Replacing residues in a minibinder against a universal stress protein

The target is a universal stress protein from Nitrospirota.

Target sequence: MKIETILYPTDFSEGSRAALSYAETLARDYKTVLVLLYVVPDVPAARWYVPPEAVSRMFDDLEKSAAREMEKLKSEVSGVKAIETRIAHGTAYEEIIRTARDVKADLIVIGTHGRRGVDHLIFGSTAERVVRDAPCPVVTVRIPEHRR

Starting binder sequence: DEIEKLAEEIKELIKKLGKKWKLEKYKDKDTTYYAVIDENGDPIYLFAKEASFKFYKEELKKELESQ

Folding the sequences together gives this model.
Amino acid sequence: MKIETILYPTDFSEGSRAALSYAETLARDYKTVLVLLYVVPDVPAARWYVPPEAVSRMFDDLEKSAAREMEKLKSEVSGVKAIETRIAHGTAYEEIIRTARDVKADLIVIGTHGRRGVDHLIFGSTAERVVRDAPCPVVTVRIPEHRR
Amino acid sequence: DEIEKLAEEIKELIKKLGKKWKLEKYKDKDTTYYAVIDENGDPIYLFAKEASFKFYKEELKKELESQ
């Protein structure tokens, strides 16, 4: 299997660091481009009665904050062929899959909060949908919950 | 049924690695998933598509060869 591009979607949480570390390790071992992605969530302006200019400022602030966090993450990655950052806006799983197609990702590494619930397994809707619909292999990395 | 063959290969590799992990199948609406469950009963990997099984199989083979 030839792997040239790995996509890592992040939510900037401390728990996702294990998933980033795993993505870094794979990207170093395979000598790949590592693409970091953050998806800015939609803001339901109509539900909160927020003026259009306030919505615009809110998205600008979110994007500026995301850009700063992405530069911090980028600076912590070494030994890969190249590192790129992407900021998308929308529904997380949809934008992850769209970005995977756009960058021709050969692998997606995504963190999960996998746990056993009552009579079933819980992984989170984003991870399950990405695992189901991605155009390439998906590696999940379990992120332990604090209350466990 | 290629996914079931891959699932059996992964079970065998896990056993050869000496891991006490299990591979469980579960269905969520119209999608069948497989999960690797560790010794504590926690799910540590999730698969649905053949390509993800093939990738994981290769990674387990590499780990086995490094022992």

All structures and outcomes here come from computational prediction, and none has been tested in an experiment.

The first mutant carries K49Q in a binder loop, and predicted binding is improved. The lysine lies against target R132 and hydrogen-bonds to the backbone of A134. Glutamine keeps both contacts and adds hydrogen bonds to the target backbone at V131 and R132. A neutral amide, able to donate and accept, probably suits this spot better than a positive charge beside an arginine. This mutant becomes the current lead.

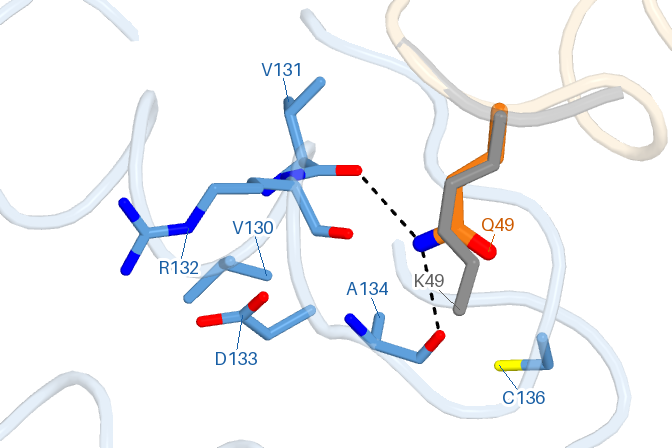
K49Q near target V131, R132 and A134, with the old side chain in gray, the new one in orange and target residues in blue. Dashes in these pictures mark polar contacts in a single prediction; the text goes by what most predictions agree on, which may be fewer bonds.

Next comes Y26R+I44E+F47L, a much poorer predicted binder than the current lead. Binder Y26 had rested on target L121, while the third strand's I44 grazed target T140 and R142, and F47 grazed V131. The mutant cannot be placed reliably on the target. Trading hydrophobic side chains for charges may be costly, but no replacement can be singled out.

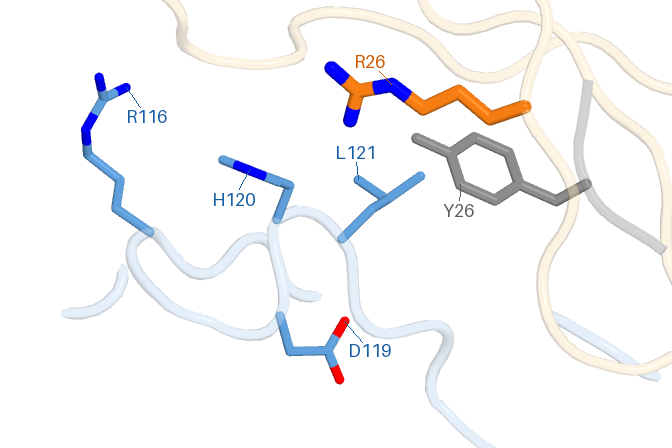
Y26R with target R116, D119, H120 and L121.

With Y45Q, in the binder's third strand, predicted affinity is higher. In the current lead the tyrosine only brushes target F123 and T140, whereas glutamine hydrogen-bonds to the backbone of T140. A specific polar contact seems worth more here than a loosely engaged ring. Y45Q is carried forward.

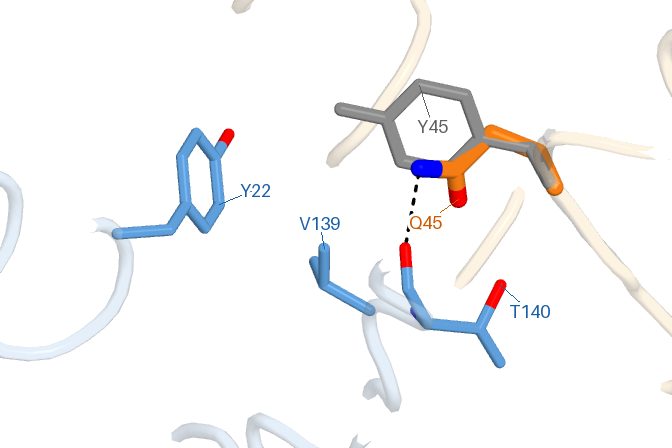
Y45Q with target Y22, V139 and T140.

S52N, in the binder's second helix, makes the modelled interaction much weaker. Serine hydrogen-bonds to the backbone of target V138; asparagine does so too and also leans on P137. These contacts do not explain the loss, though the larger side chain may crowd the site. Serine stays.

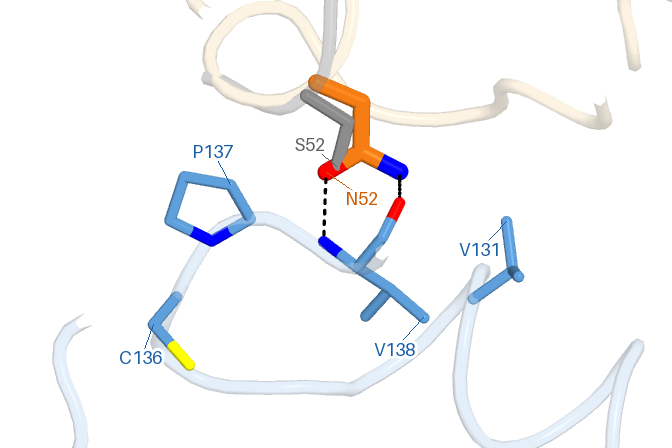
S52N with target V131, C136, P137 and V138.

For D28S+Y33F+Q45L, predicted binding is reduced. In the binder's first strand, S28 turns a like-charge encounter with target E128 into a hydrogen bond, and binder Y26 gains contact with target F123. However, F33 in the second strand lacks the hydroxyl that bonded to the E128 backbone, although it still touches E128 and V131 and adds R132. Binder L45 likewise gives up the bond to target T140. The lost backbone bonds plausibly outweigh the gains, and the set is dropped.

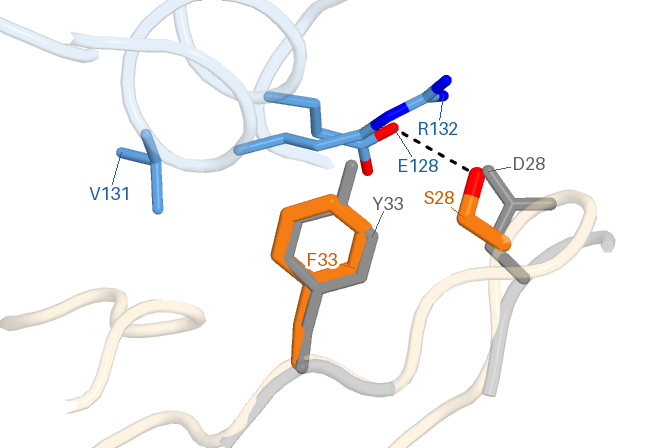
Y33F and D28S with target E128, V131 and R132.

S52V gives a far lower predicted affinity, and no dependable bound structure emerges. Valine cannot make serine's side-chain hydrogen bond to target V138, and its branched shape may fit poorly so near the target backbone.

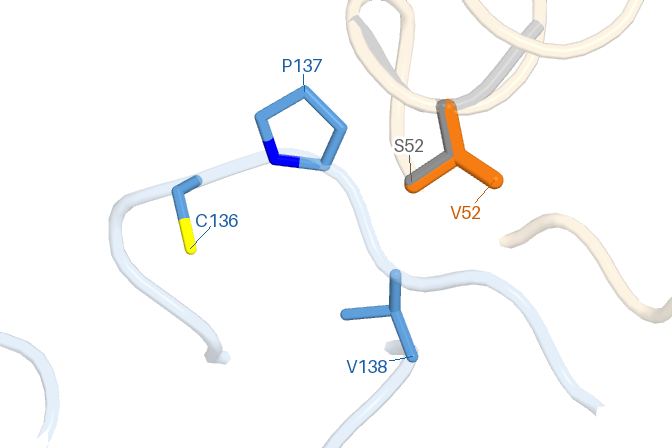
S52V laid onto the earlier design's pose, with target C136, P137 and V138.

The mutant D42N+F55I+K62Y is a much poorer predicted binder. In the current lead, loop residue D42 forms a salt bridge with target R142. From the binder's second helix, F55 covers target M1, I3, L107 and V139, and K62 hydrogen-bonds to target Y30. The mutant's placement is uncertain, so the lost charge, the smaller hydrophobic side chain or the lost lysine could each be responsible.

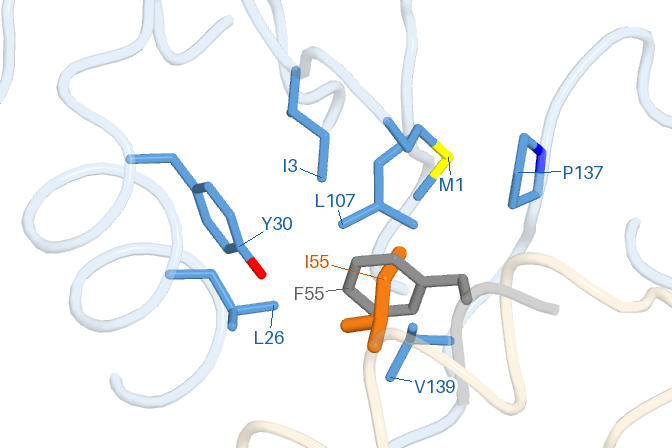
F55I with target M1, I3, L26, Y30, L107, P137 and V139.

With A51Q, in the binder's second helix, the modelled interaction gets stronger. Alanine touches only target P137. Glutamine keeps that contact, extends along C136 and hydrogen-bonds to its backbone. As at binder position 49, an amide appears to make good use of accessible backbone in this target loop. A51Q joins the current lead.

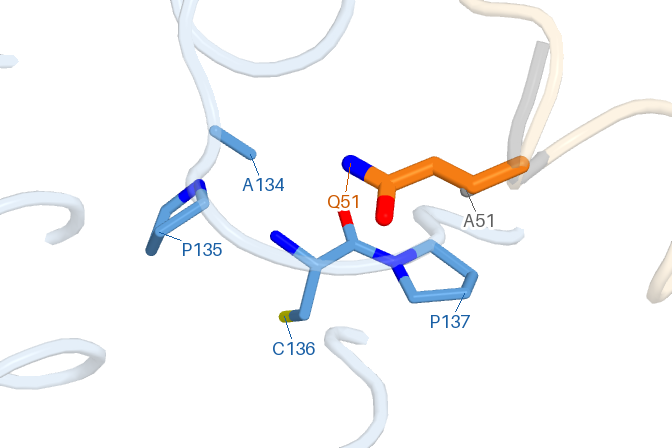
A51Q with target A134, P135, C136 and P137.

E24D+Q45N+S52Q sharply reduces predicted binding. The shorter D24, in the binder's first strand, loses the salt bridge to target R116. Binder N45 still bonds to target T140, but Q52 exchanges the V138 backbone bond for one to V131 and touches P137. Binder Y26 also leaves target L121 to bond with E128. Given the earlier results, position 52 is a likely contributor, though it is not isolated here.

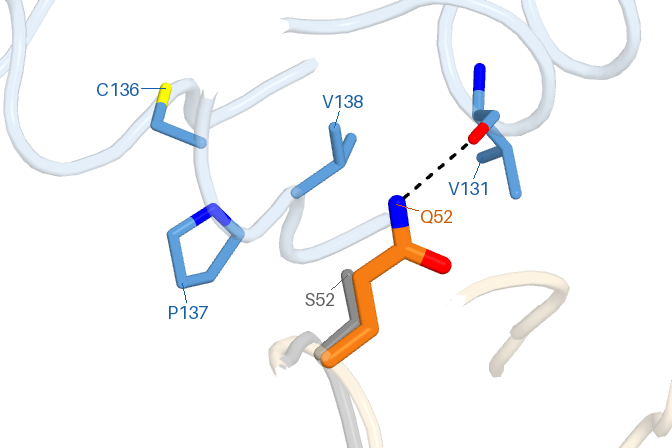
S52Q with target V131, C136, P137 and V138.

L46E, in the binder's third strand, lowers predicted affinity greatly. Leucine nestles among target F123, E128 and V131 while its backbone bonds to T140. Glutamate keeps the backbone bond and the F123 contact, and adds a hydrogen bond to T140 and a salt bridge to R142, but leaves E128 and V131. Binder Y33 gains target F123, while binder E24 loses its salt bridge and P43 loses target R115 and F123. New polar contacts apparently cannot repay putting a charge in a largely hydrophobic site.

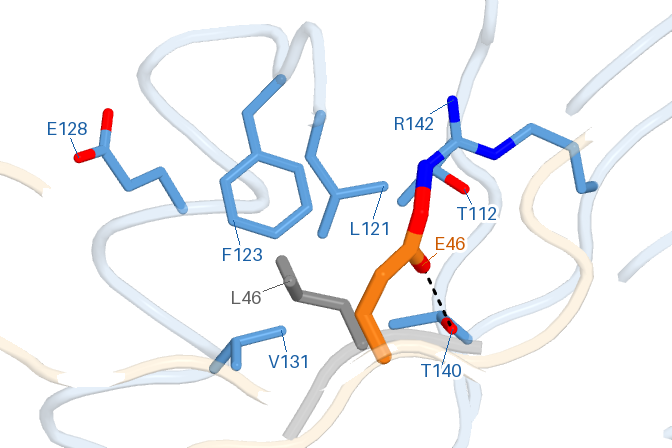
L46E with target L121, F123, E128, V131, T140 and R142.

Q49Y yields a far poorer predicted binder, with no trustworthy arrangement of the complex. A rigid, bulky tyrosine presumably cannot reproduce glutamine's hydrogen bonds to the backbone of target V131, R132 and A134. Glutamine remains.

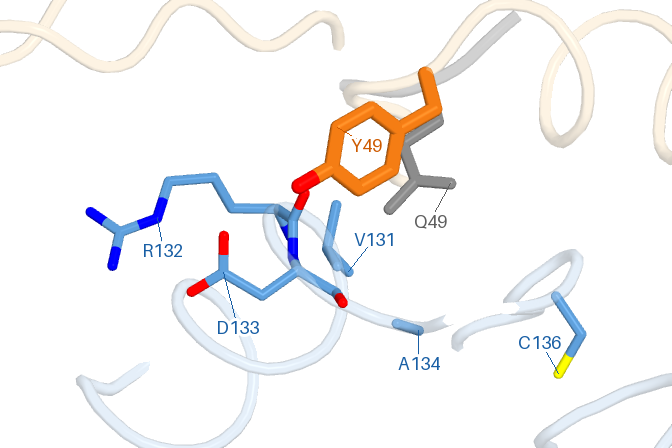
Q49Y laid onto the earlier design's pose, with target V131, R132, D133, A134 and C136.

With Q45H+L46A+S52A, the modelled interaction gets much weaker, and the binder's position is left in doubt. The replacements remove the amide that bonds to target T140, most of the side chain lying against F123 and V131, and the hydroxyl that bonds to V138. Any of these losses could matter.

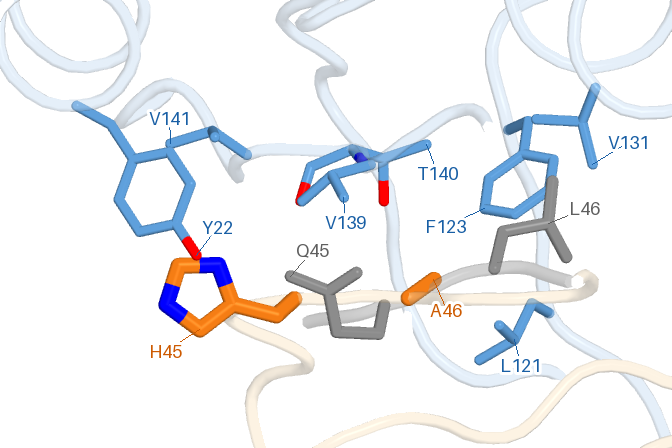
L46A and Q45H with target Y22, L121, F123, V131, V139 and T140.

For S52L, predicted binding is greatly reduced, again without a credible bound structure. Leucine is larger than serine and offers no side-chain hydrogen bond to target V138. Together with the asparagine and valine results, this suggests a tight site that needs a small polar group.

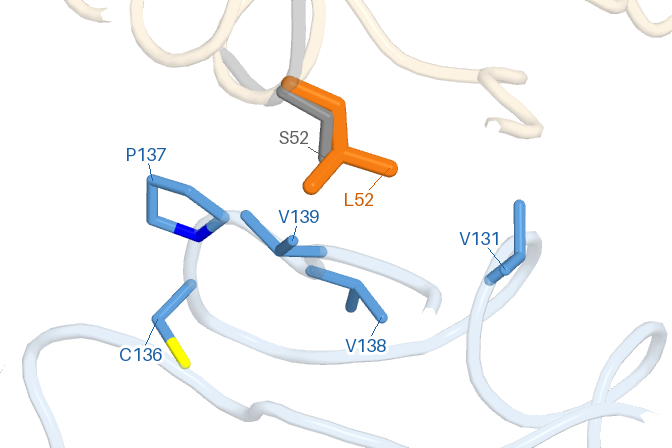
S52L laid onto the earlier design's pose, with target V131, C136, P137, V138 and V139.

L46W has a lower predicted affinity than the current lead. Tryptophan retains the backbone bond to target T140 and contact with F123, but reaches toward G114 and L121 instead of E128 and V131. Binder Y33 gains contacts with target F123 and E128, while binder P43 loses target L121 and F123, and binder I44 loses target R142. The large ring seems to displace its neighbors, although it costs less than glutamate did. Leucine is kept.

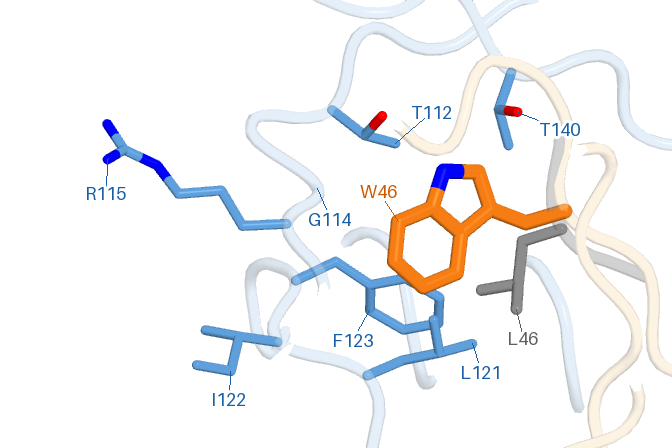
L46W with target G114, L121, F123 and T140.

D30G+P43G+E58M improves predicted binding. Binder loop position 30 has no lasting target contact before or after. In another loop, P43 had lain against target G114, R115, L121 and F123; glycine instead makes a main-chain hydrogen bond with G114. In the second helix, E58 made no persistent contact, whereas methionine settles against target M1 and Y30. Binder Y26 also moves from target L121 to bond with E128. The new backbone pairing and the added hydrophobic contact are both plausible causes, but neither is tested alone. All three replacements enter the current lead.

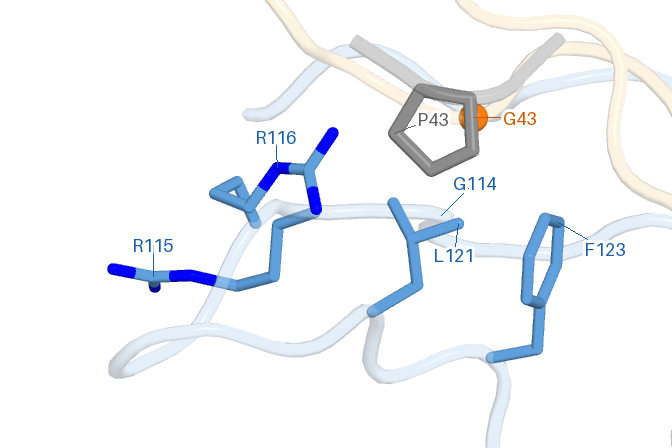
P43G with target G114, R115, R116, L121 and F123.

D28K+Y33F+S52D is a much poorer predicted binder and cannot be positioned with certainty. Binder K28 could in principle attract target E128, but F33 forfeits the hydroxyl's bond to that residue's backbone, and D52 brings bulk and charge to the serine site by target V138. Their separate effects are unknown, and none is retained.

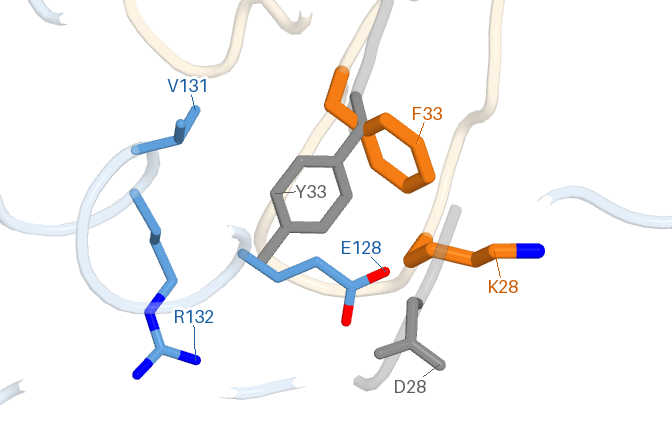
Y33F and D28K laid onto the earlier design's pose, with target E128, V131 and R132.

With A7V, in the binder's first helix, predicted binding is essentially unchanged. Neither alanine nor valine makes a consistent contact with the target, which probably explains the indifference. Alanine stays.

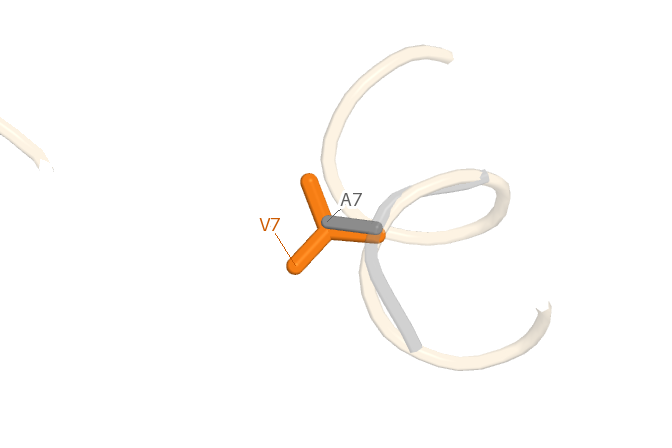
A7V, with no target residue close enough to be drawn.

The best design overall carries D30G+P43G+Y45Q+K49Q+A51Q+E58M. It is a far better predicted binder than the starting design, and its interface is modelled with confidence.

Final binder sequence: DEIEKLAEEIKELIKKLGKKWKLEKYKDKGTTYYAVIDENGDGIQLFAQEQSFKFYKMELKKELESQ

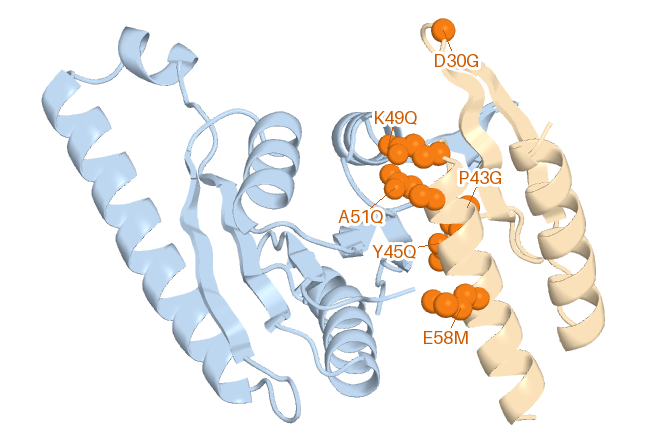
The whole final complex, with the target in pale blue, the binder in pale orange and side chains that differ from the start as orange spheres.

The predictions favor a binder that hydrogen-bonds to the target's backbone from V131 to T140. Glutamines at binder positions 45, 49 and 51 each help individually, reaching the target at T140, around R132 and at C136, respectively. Binder position 52 favors serine against target V138; every mutant that changes it has a much lower predicted affinity. Position 46 favors a medium-sized hydrophobic side chain, leucine, against target F123 and V131.

Other features are supported only by combined replacements. Binder F55 and M58 cover the hydrophobic patch around target M1 and Y30, with binder E59 and K62 hydrogen-bonding to that tyrosine. Binder Y33 bonds to the backbone of target E128, binder G43 pairs with target G114, and the acidic binder residues E24 and D42 meet target R116 and R142. The predictions argue against larger or nonpolar side chains at binder position 52, a negative charge or a large ring at 46, and tyrosine at 49. They also caution that added contacts can come with weaker modelled binding when a side chain fits its site poorly.